Variants of a nanobody against the shufflon-specific DNA recombinase of Pseudomonas viridiflava

Target recombinase sequence: MIESEIDRGICVSRFEAERTAFHQLIDRYISEIAPKHKGAYSEIKRLEALKRHPLATRIVATLTSSAFARYRDERLNIRKGNTVKRELALFQCVIEVARREWGIHLAENPVRMVSRPSYNDERSRRLDPIEEHICSVP

Starting nanobody, numbered sequentially along the chain: QVKLEESGGGLVQAGGSLRLSCAASGRTSSLTYMGWFRQTPGKERELVAAINLNFGSPHYADSVKGRFTISRDNAKSTVYLQMNSLKPEDTAVYYCAAGSTLLDPDYWGPGTQVTVSS

This is the structural model for those sequences.
Amino acid sequence: MIESEIDRGICVSRFEAERTAFHQLIDRYISEIAPKHKGAYSEIKRLEALKRHPLATRIVATLTSSAFARYRDERLNIRKGNTVKRELALFQCVIEVARREWGIHLAENPVRMVSRPSYNDERSRRLDPIEEHICSVP
Amino acid sequence: QVKLEESGGGLVQAGGSLRLSCAASGRTSSLTYMGWFRQTPGKERELVAAINLNFGSPHYADSVKGRFTISRDNAKSTVYLQMNSLKPEDTAVYYCAAGSTLLDPDYWGPGTQVTVSS
């Protein structure tokens, strides 16, 4: 008997993560989640810009915290820390919704472990008790 | 290259209905979104409705939610916009649009006029 009835739930969930490119999750988020948020237009524009990064072409199961850390470091050469923090938060939210609601099995969210950059203008910044918008998921 | 051709526009009385069709031909496998934008004279094109071709998820502008329905026939690469309860402010040139992004399409049709008389 092969693992003959391969637990269909487990097999399907892992199969989906191994077949799905990250940009497909971003597109689903744009279609189903972002429109419900305040400021949806701006959020969608940012997400569409993020889709242009090569990271978005990766198969979801291959995404690692080191890949997102490299993304952060690369982007900090071009953009301010607040902008990069916002980009990482969007990546994190996309993956978290996919894990919770779309059956994409990943043991953990790889973006969550990536340290965030400081704001570039720290003199004017107060303490931000909650700097990252974890997706407003139920 | 992708070519888009709209049909179904015309003149209709307020409260009436129209159905727009858009047929895509050419290298359509690269498309992620198809949908409709509209433009009135002197204004920028605005998104009306679009559908994600991989997941079938629709997106609607707030001004048309509940009145317009977007759908598609994957076998023909055709997208439809059912427009019900039409209002005079829906009067515009409607453009079929397609591409890899929702808000910045790569391809545009020639446009079809929709006129809603009061």
């Amino acid at each position: 008997m092969i693992e003959s009835e391969i637990d269909r739930g487990i097999c399907v969930s892992r199969f989906e993560a191994e077949r799905t490119a990250f940009h497909q999750l971003i597109d689903r988020y744009i279609s189903e989640i972002a429109p419900k948020h305040k400021g949806a237009y701006s959020e969608i524009k940012r997400l569409e810009a993020l889709k242009r990064h090569p990271l978005a072409t990766r198969i979801v199961a291959t995404l690692t915290s080191s890949a997102f850390a490299r993304y952060r470091d690369e982007r900090l050469n071009i953009r301010k820390g607040n902008t990069v923090k916002r980009e990482l938060a969007l990546f994190q939210c996309v993956i978290e919704v996919a894990r919770r609601e779309w059956g994409i099995h990943l043991a953990e969210n790889p973006v969550r472990m990536v340290s965030r950059p400081s704001y570039n203008d720290e003199r004017s910044r107060r303490l931000d008790p909650i700097e990252e918008h974890i997706c407003s998921v139920p | 290259q992708v070519k888009l051709e709209e049909s179904g526009g015309g003149l209709v009385q307020a409260g009436g209905s129209l159905r727009l069709s858009c047929a895509a031909s050419g290298r359509t496998s690269s498309l992620t979104y198809m949908g409709w934008f509209r433009q009135t004279p002197g204004k920028e094109r605005e998104l009306v409705a679009a559908i994600n071709l991989n997941f079938g998820s629709p997106h609607y502008a707030d001004s048309v939610k509940g009145r317009f329905t977007i759908s598609r026939d994957n076998a023909k690469s055709t997208v439809y916009l059912q427009m019900n309860s039409l209002k005079p402010e829906d009067t515009a040139v409607y453009y079929c649009a397609a591409g890899s992004t929702l808000l910045d399409p790569d391809y545009w049709g020639p446009g079809t006029q929709v006129t809603v008389s009061s």

All structures and effects on binding described here came from computational prediction, and none was measured in a laboratory.

The first variant, Ser57→Asp in the nanobody's CDR2, was expected to reduce affinity. Ser57 had rested against the target's Glu32 and formed a hydrogen bond with it, whereas the aspartate variant had no dependable binding pose. Putting one carboxylate beside another probably replaced that bond with repulsion. The starting design remained the parent sequence.

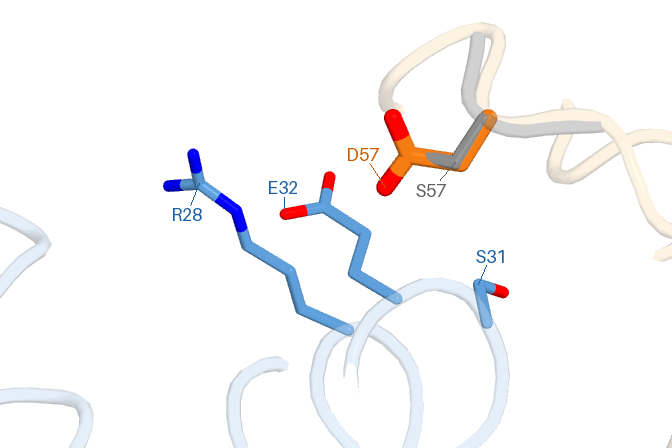
Ser57→Asp overlaid on the earlier pose near Arg28, Ser31 and Glu32, with the old side chain gray, the new one orange and target residues blue. Dashes in these pictures mark polar contacts in a single prediction; only those that persist from model to model count as bonds in the text.

Leu103→Ala, in CDR3, gave a poorer predicted binder. The leucine had packed against the target's Tyr41, Ile44 and Glu48, while its backbone hydrogen-bonded to Glu48. With alanine, the nanobody could not be placed reliably. Alanine keeps the backbone groups but has only a methyl side chain, so the missing nonpolar bulk was the likely cause.

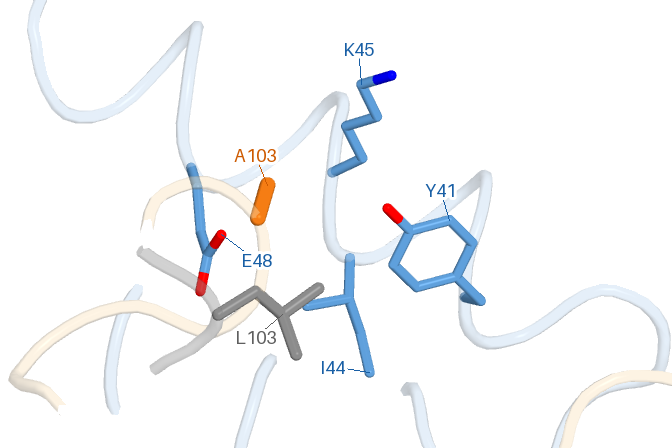
Leu103→Ala with target residues Tyr41, Ile44, Lys45 and Glu48.

At the same position, Leu103→His was predicted to destabilize the complex, and the binding mode again became uncertain. Histidine is much nearer to leucine in size, but it is flat and polar. Together with the alanine result, this suggested that the target's Tyr41 and Ile44 favored a side chain that was both sizeable and hydrophobic. Leu103 stayed.

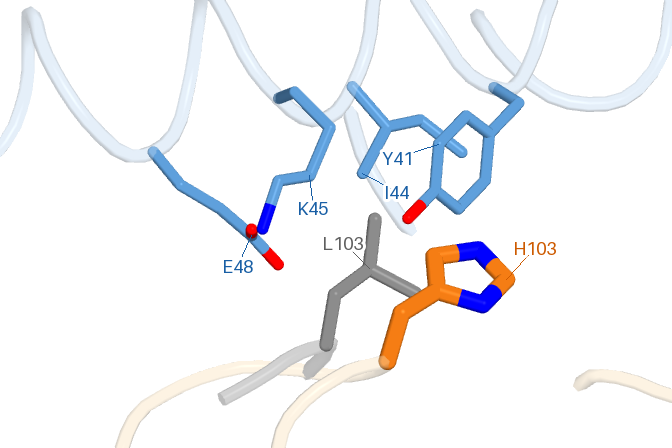
Leu103→His beside the target's Tyr41, Ile44, Lys45 and Glu48.

The CDR1 change Thr32→Ser was expected to lower affinity. Threonine had leaned on the target's Asp27, and no trustworthy pose emerged with serine. The two residues differ by a methyl group, which may have supplied packing or helped shape the loop, although such a modest contact did not fully explain the result.

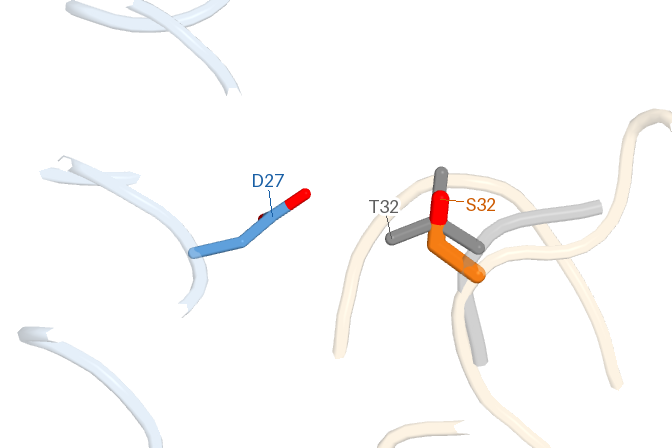
Thr32→Ser next to the target's Asp27.

Leu102→Tyr made the nanobody a poorer predicted binder. This CDR3 leucine had sat against the target's Ile30 and Ile44, with its backbone hydrogen-bonded to Glu48. The tyrosine variant had no well-defined position on the target. A rigid ring with a polar tip may have fitted those isoleucines less well than a branched aliphatic side chain.

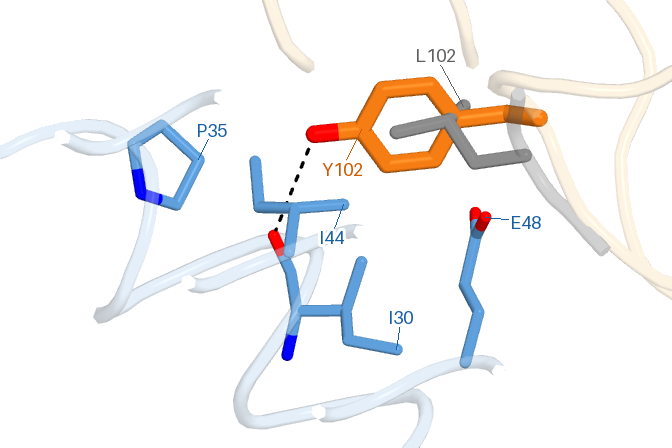
Leu102→Tyr with Ile30, Pro35, Ile44 and Glu48 of the target.

Asn54→Asp, in CDR2, was predicted to stabilize the complex. The asparagine had only grazed the target's Gln24, and the aspartate made no consistent contact at all, although the nanobody's Ser57 gained packing against the target's Ser31. The direct contacts therefore offered little explanation, and a small shift in the loop or a longer-range charge effect was possible. This variant became the parent sequence.

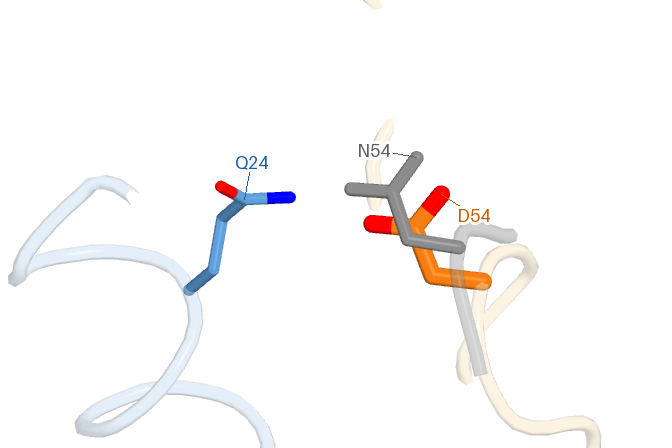
Asn54→Asp near the target's Gln24.

On that background, Leu102→His was expected to reduce affinity sharply. Leucine's packing on the target's Ile30 and Ile44 and its backbone bond to Glu48 gave way to an unresolved pose. Like tyrosine, histidine brought a flat ring with polar atoms to a hydrophobic spot, which probably suited neither residue. The leucine was retained.

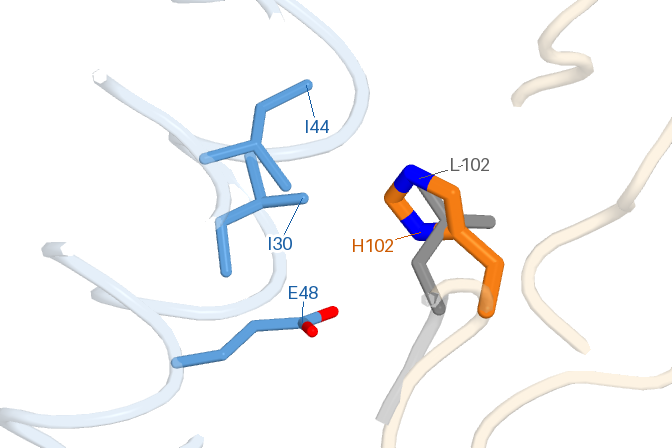
Leu102→His superimposed on the earlier pose, with target residues Ile30, Ile44 and Glu48.

Thr101→Phe, in CDR3, produced a far better predicted binder. Threonine had reached only the target's Glu48, but phenylalanine lay against Glu48, Lys51 and Arg52. These charged residues have nonpolar stems on which a ring can pack, and lysine and arginine can also interact favorably with an aromatic face. Either effect could have contributed.

The rest of the interface adjusted as well. The nanobody's Ser57 gained a hydrogen bond to the target's Ser31, and its His59 packed on Ile30. Meanwhile, its Thr32 lost packing on Asp27, its Tyr33 lost a bond to the Asp27 backbone, and its Asn52 lost one to Ser31. The gains evidently outweighed these losses, and Phe101 joined the parent sequence.

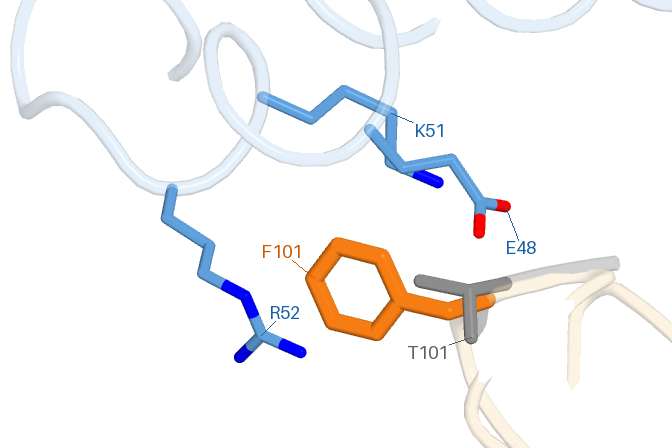
Thr101→Phe alongside the target's Glu48, Lys51 and Arg52.

Further along CDR3, Asp104→Gln was predicted to destabilize the complex. Aspartate had formed a salt bridge with the target's Arg52, and glutamine kept a hydrogen bond to the same residue. A neutral partner apparently could not make up for the lost charge attraction, so Asp104 was kept.

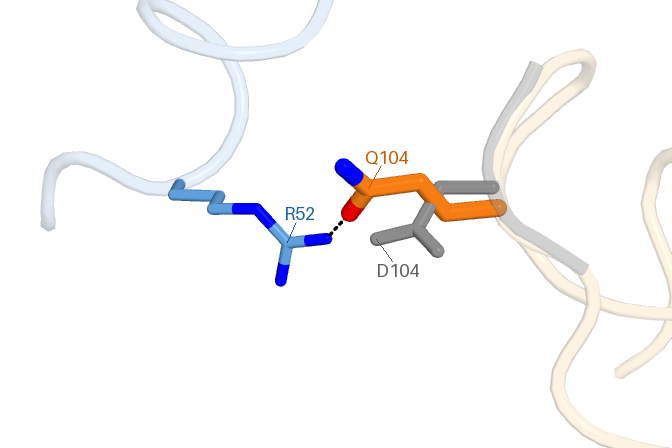
Asp104→Gln with the target's Arg52.

The combination Thr32→Tyr/Asn52→Arg/Phe101→Met was a much poorer predicted binder. In the parent sequence, Thr32 and the CDR2 residue Asn52 had only brushed the target's Asp27, while Phe101 covered Glu48, Lys51 and Arg52. The variant could not be positioned with any certainty. The larger side chains near Asp27 may have crowded the interface, and losing the ring at 101 may have weakened packing, but the effects could not be separated. None was carried forward.

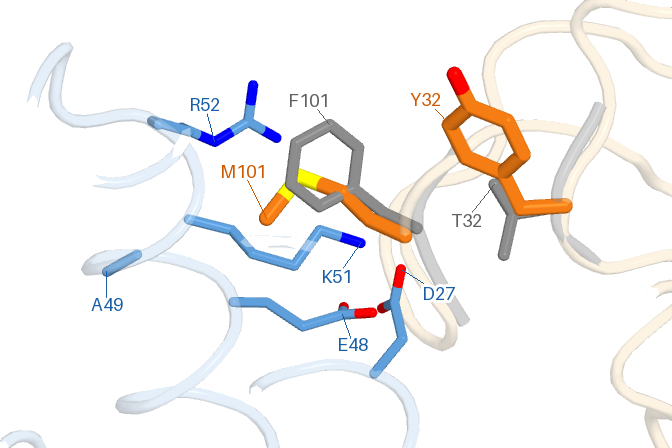
Phe101→Met and Thr32→Tyr laid over the earlier pose, with target residues Asp27, Glu48, Ala49, Lys51 and Arg52.

Thr32→Val/Ser57→Thr/Phe101→Met was expected to reduce affinity substantially. Valine skimmed the target's Asp27 much as threonine had. Thr57 packed on the target's Ser31 without serine's hydrogen bond, and Met101 reached Glu48, Lys51 and Arg52, just as phenylalanine had. A flexible methionine may touch the same residues less effectively than a flat ring, but the other changes could also have been responsible. The parent sequence was unchanged.

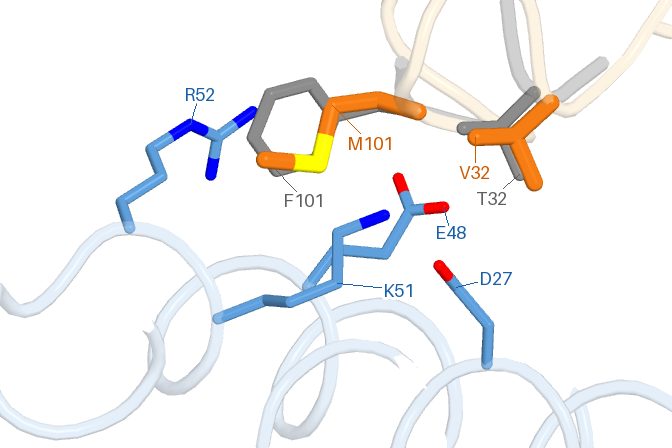
Phe101→Met and Thr32→Val with the target's Asp27, Glu48, Lys51 and Arg52.

A poorer predicted binder resulted from Ser57→Lys, which was not kept. Serine's hydrogen bond to the target's Ser31 became simple packing, and lysine formed no salt bridge with the nearby Glu32. Since both a negative and a positive replacement had fared worse here, the position seemed to favor a small, neutral hydrogen-bonding group.

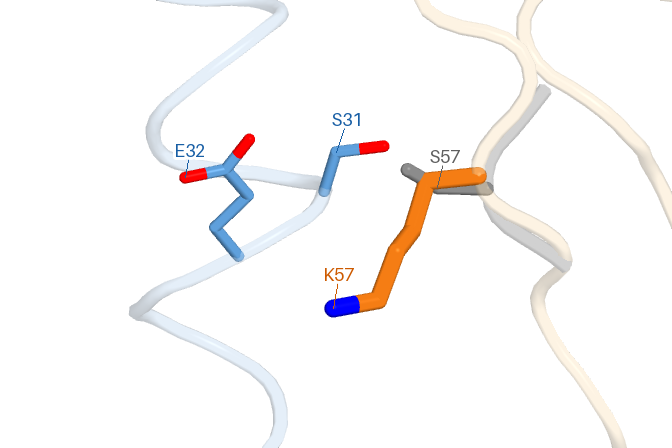
Ser57→Lys near Ser31 and Glu32 of the target.

Ser29→Asp/Phe55→Tyr/His59→Leu was expected to enhance affinity. Position 29, in CDR1, had no lasting target contact before or after. In CDR2, Tyr55 packed on the target's Arg28 as phenylalanine had, and Leu59 rested on Ser31, whereas histidine had rested on Ile30.

Elsewhere, the nanobody's Thr32 regained its packing on the target's Asp27, and its Tyr33 and Asn52 gained hydrogen bonds to the Asp27 backbone. Its Ser57 lost the bond to the target's Ser31. Closer seating around Asp27 may have explained the improvement, though no single change could be credited. All three entered the parent sequence.

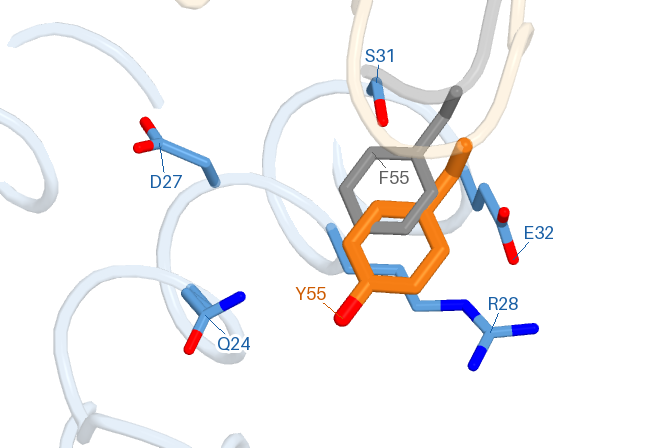
Phe55→Tyr with target residues Gln24, Asp27, Arg28, Ser31 and Glu32.

Pro58→Ser, also in CDR2, left predicted affinity essentially unchanged. Both residues made only glancing contact with the target's Ser31, and the loop seemed not to depend on proline's rigidity. The parent sequence kept Pro58.

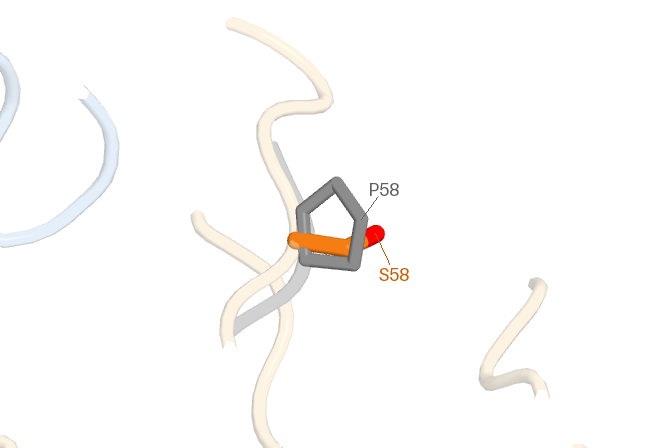
Close-up of Pro58→Ser, with no target residue near enough to be drawn.

Tyr55→Phe/Leu59→His/Phe101→Tyr was predicted to destabilize the complex strongly. Phe55 still lay on the target's Arg28, His59 returned to Ile30, and Tyr101 touched Glu48, Lys51 and Arg52 as phenylalanine had. However, the nanobody's Tyr33 and Asn52 lost their bonds to the target's Asp27 backbone, and its Ser57 lost the bond it made to Glu32 in the parent sequence. Undoing the CDR2 changes may have loosened this region, but the added hydroxyl at 101 could also have mattered. The variant was set aside.

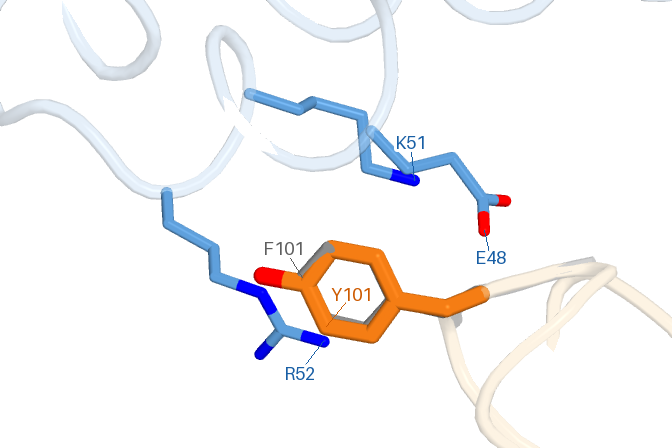
Phe101→Tyr beside the target's Glu48, Lys51 and Arg52.

With Asn52→Phe/Ser100→Asn/Leu103→Gly, affinity was expected to fall steeply. Asn52 had hydrogen-bonded to the target's Ser31 and Asp27 backbone, and the backbone of Ser100, in CDR3, had bonded to Lys51. Leu103 had packed on Tyr41, Ile44 and Lys45 while keeping its backbone bond to Glu48. No reliable pose remained in the variant, which was dropped. Phenylalanine cannot make asparagine's side-chain bonds, and glycine removes even more bulk than alanine did, so there were several plausible causes.

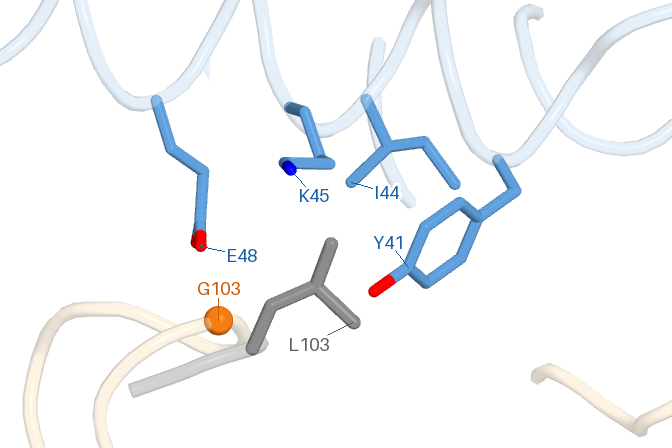
Leu103→Gly placed on the earlier pose, with target residues Tyr41, Ile44, Lys45 and Glu48.

In CDR1, Tyr33→His yielded a poorer predicted binder. Tyrosine had packed on the target's Asp27 and hydrogen-bonded to both its side chain and its backbone. Histidine kept the packing and the side-chain bond but lost the backbone bond, perhaps because it is shorter. The nanobody's Thr32 also lost its packing on Asp27, its Asn52 lost the bond to that backbone, and its Leu102 came away from Ile44. New packing between its Leu59 and the target's Pro35 did not compensate, and Tyr33 stayed.

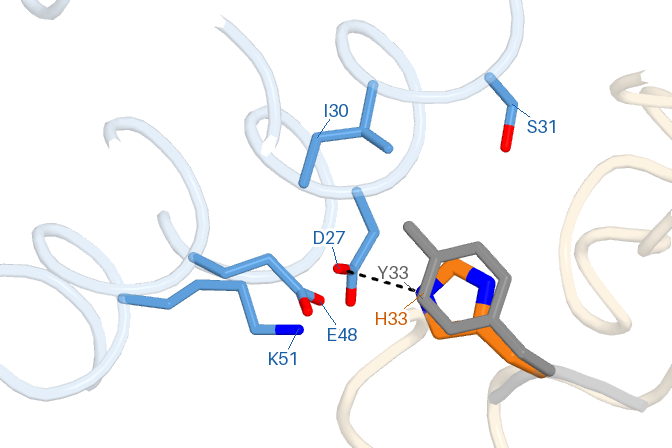
Tyr33→His with the target's Asp27, Ile30, Ser31, Glu48 and Lys51.

Tyr33→Phe was expected to reduce affinity greatly. Only the hydroxyl was removed, yet the well-defined contacts with the target's Asp27 gave way to an uncertain pose. Histidine, which could still hydrogen-bond, had done less harm against the same parent sequence. This suggested that the position depended on a polar group with tyrosine's reach, and that the ring alone was insufficient.

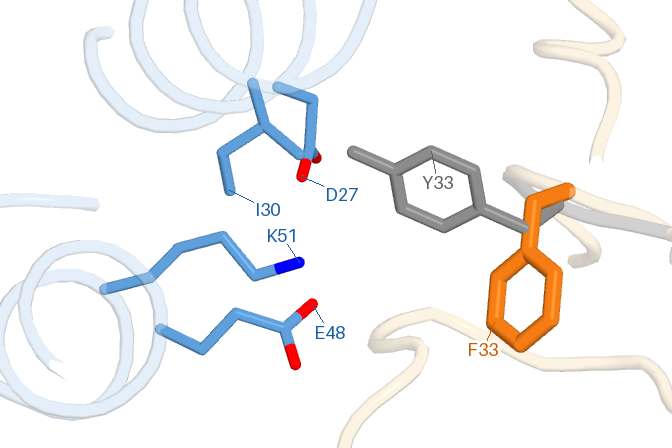
Tyr33→Phe overlaid on the earlier pose, with target residues Asp27, Ile30, Glu48 and Lys51.

The best design overall carried Ser29→Asp/Asn54→Asp/Phe55→Tyr/His59→Leu/Thr101→Phe. It was a far better predicted binder than the starting nanobody, and its interface was modelled with confidence.

Final nanobody sequence: QVKLEESGGGLVQAGGSLRLSCAASGRTDSLTYMGWFRQTPGKERELVAAINLDYGSPLYADSVKGRFTISRDNAKSTVYLQMNSLKPEDTAVYYCAAGSFLLDPDYWGPGTQVTVSS

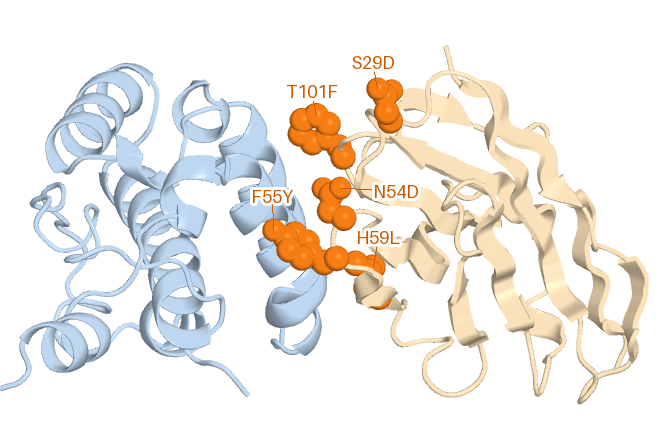
The whole final complex, with the target pale blue, the nanobody pale orange and the side chains that differ from the start shown as orange spheres.

The predictions favored hydrophobic CDR3 side chains against the target's helical surface from Tyr41 to Arg52. That meant phenylalanine at nanobody position 101 across Glu48, Lys51 and Arg52, leucine at 102 against Ile44, and leucine at 103 against Tyr41, Ile44 and Lys45. Backbone bonds from these leucines to the target's Glu48, and from Ser100 to its Lys51, accompanied the packing. A negative charge at 104 was favored opposite the target's Arg52.

Along the target's Asp27 to Glu32, the predictions favored well-placed hydrogen-bonding groups, above all the nanobody's Tyr33 hydroxyl toward Asp27 and a small serine at 57 beside Ser31 and Glu32. Its Thr32 and Asn52 supported this region. Its Tyr55 on Arg28 and Leu59 on Ser31 were favored only as part of a combination with Asp29, and position 58 tolerated serine. The predictions argued against polar rings at 102 or 103, shrinking the side chain at 32 or 103, placing either charge at 57, neutralizing 104, and shortening Tyr33 or removing its hydroxyl.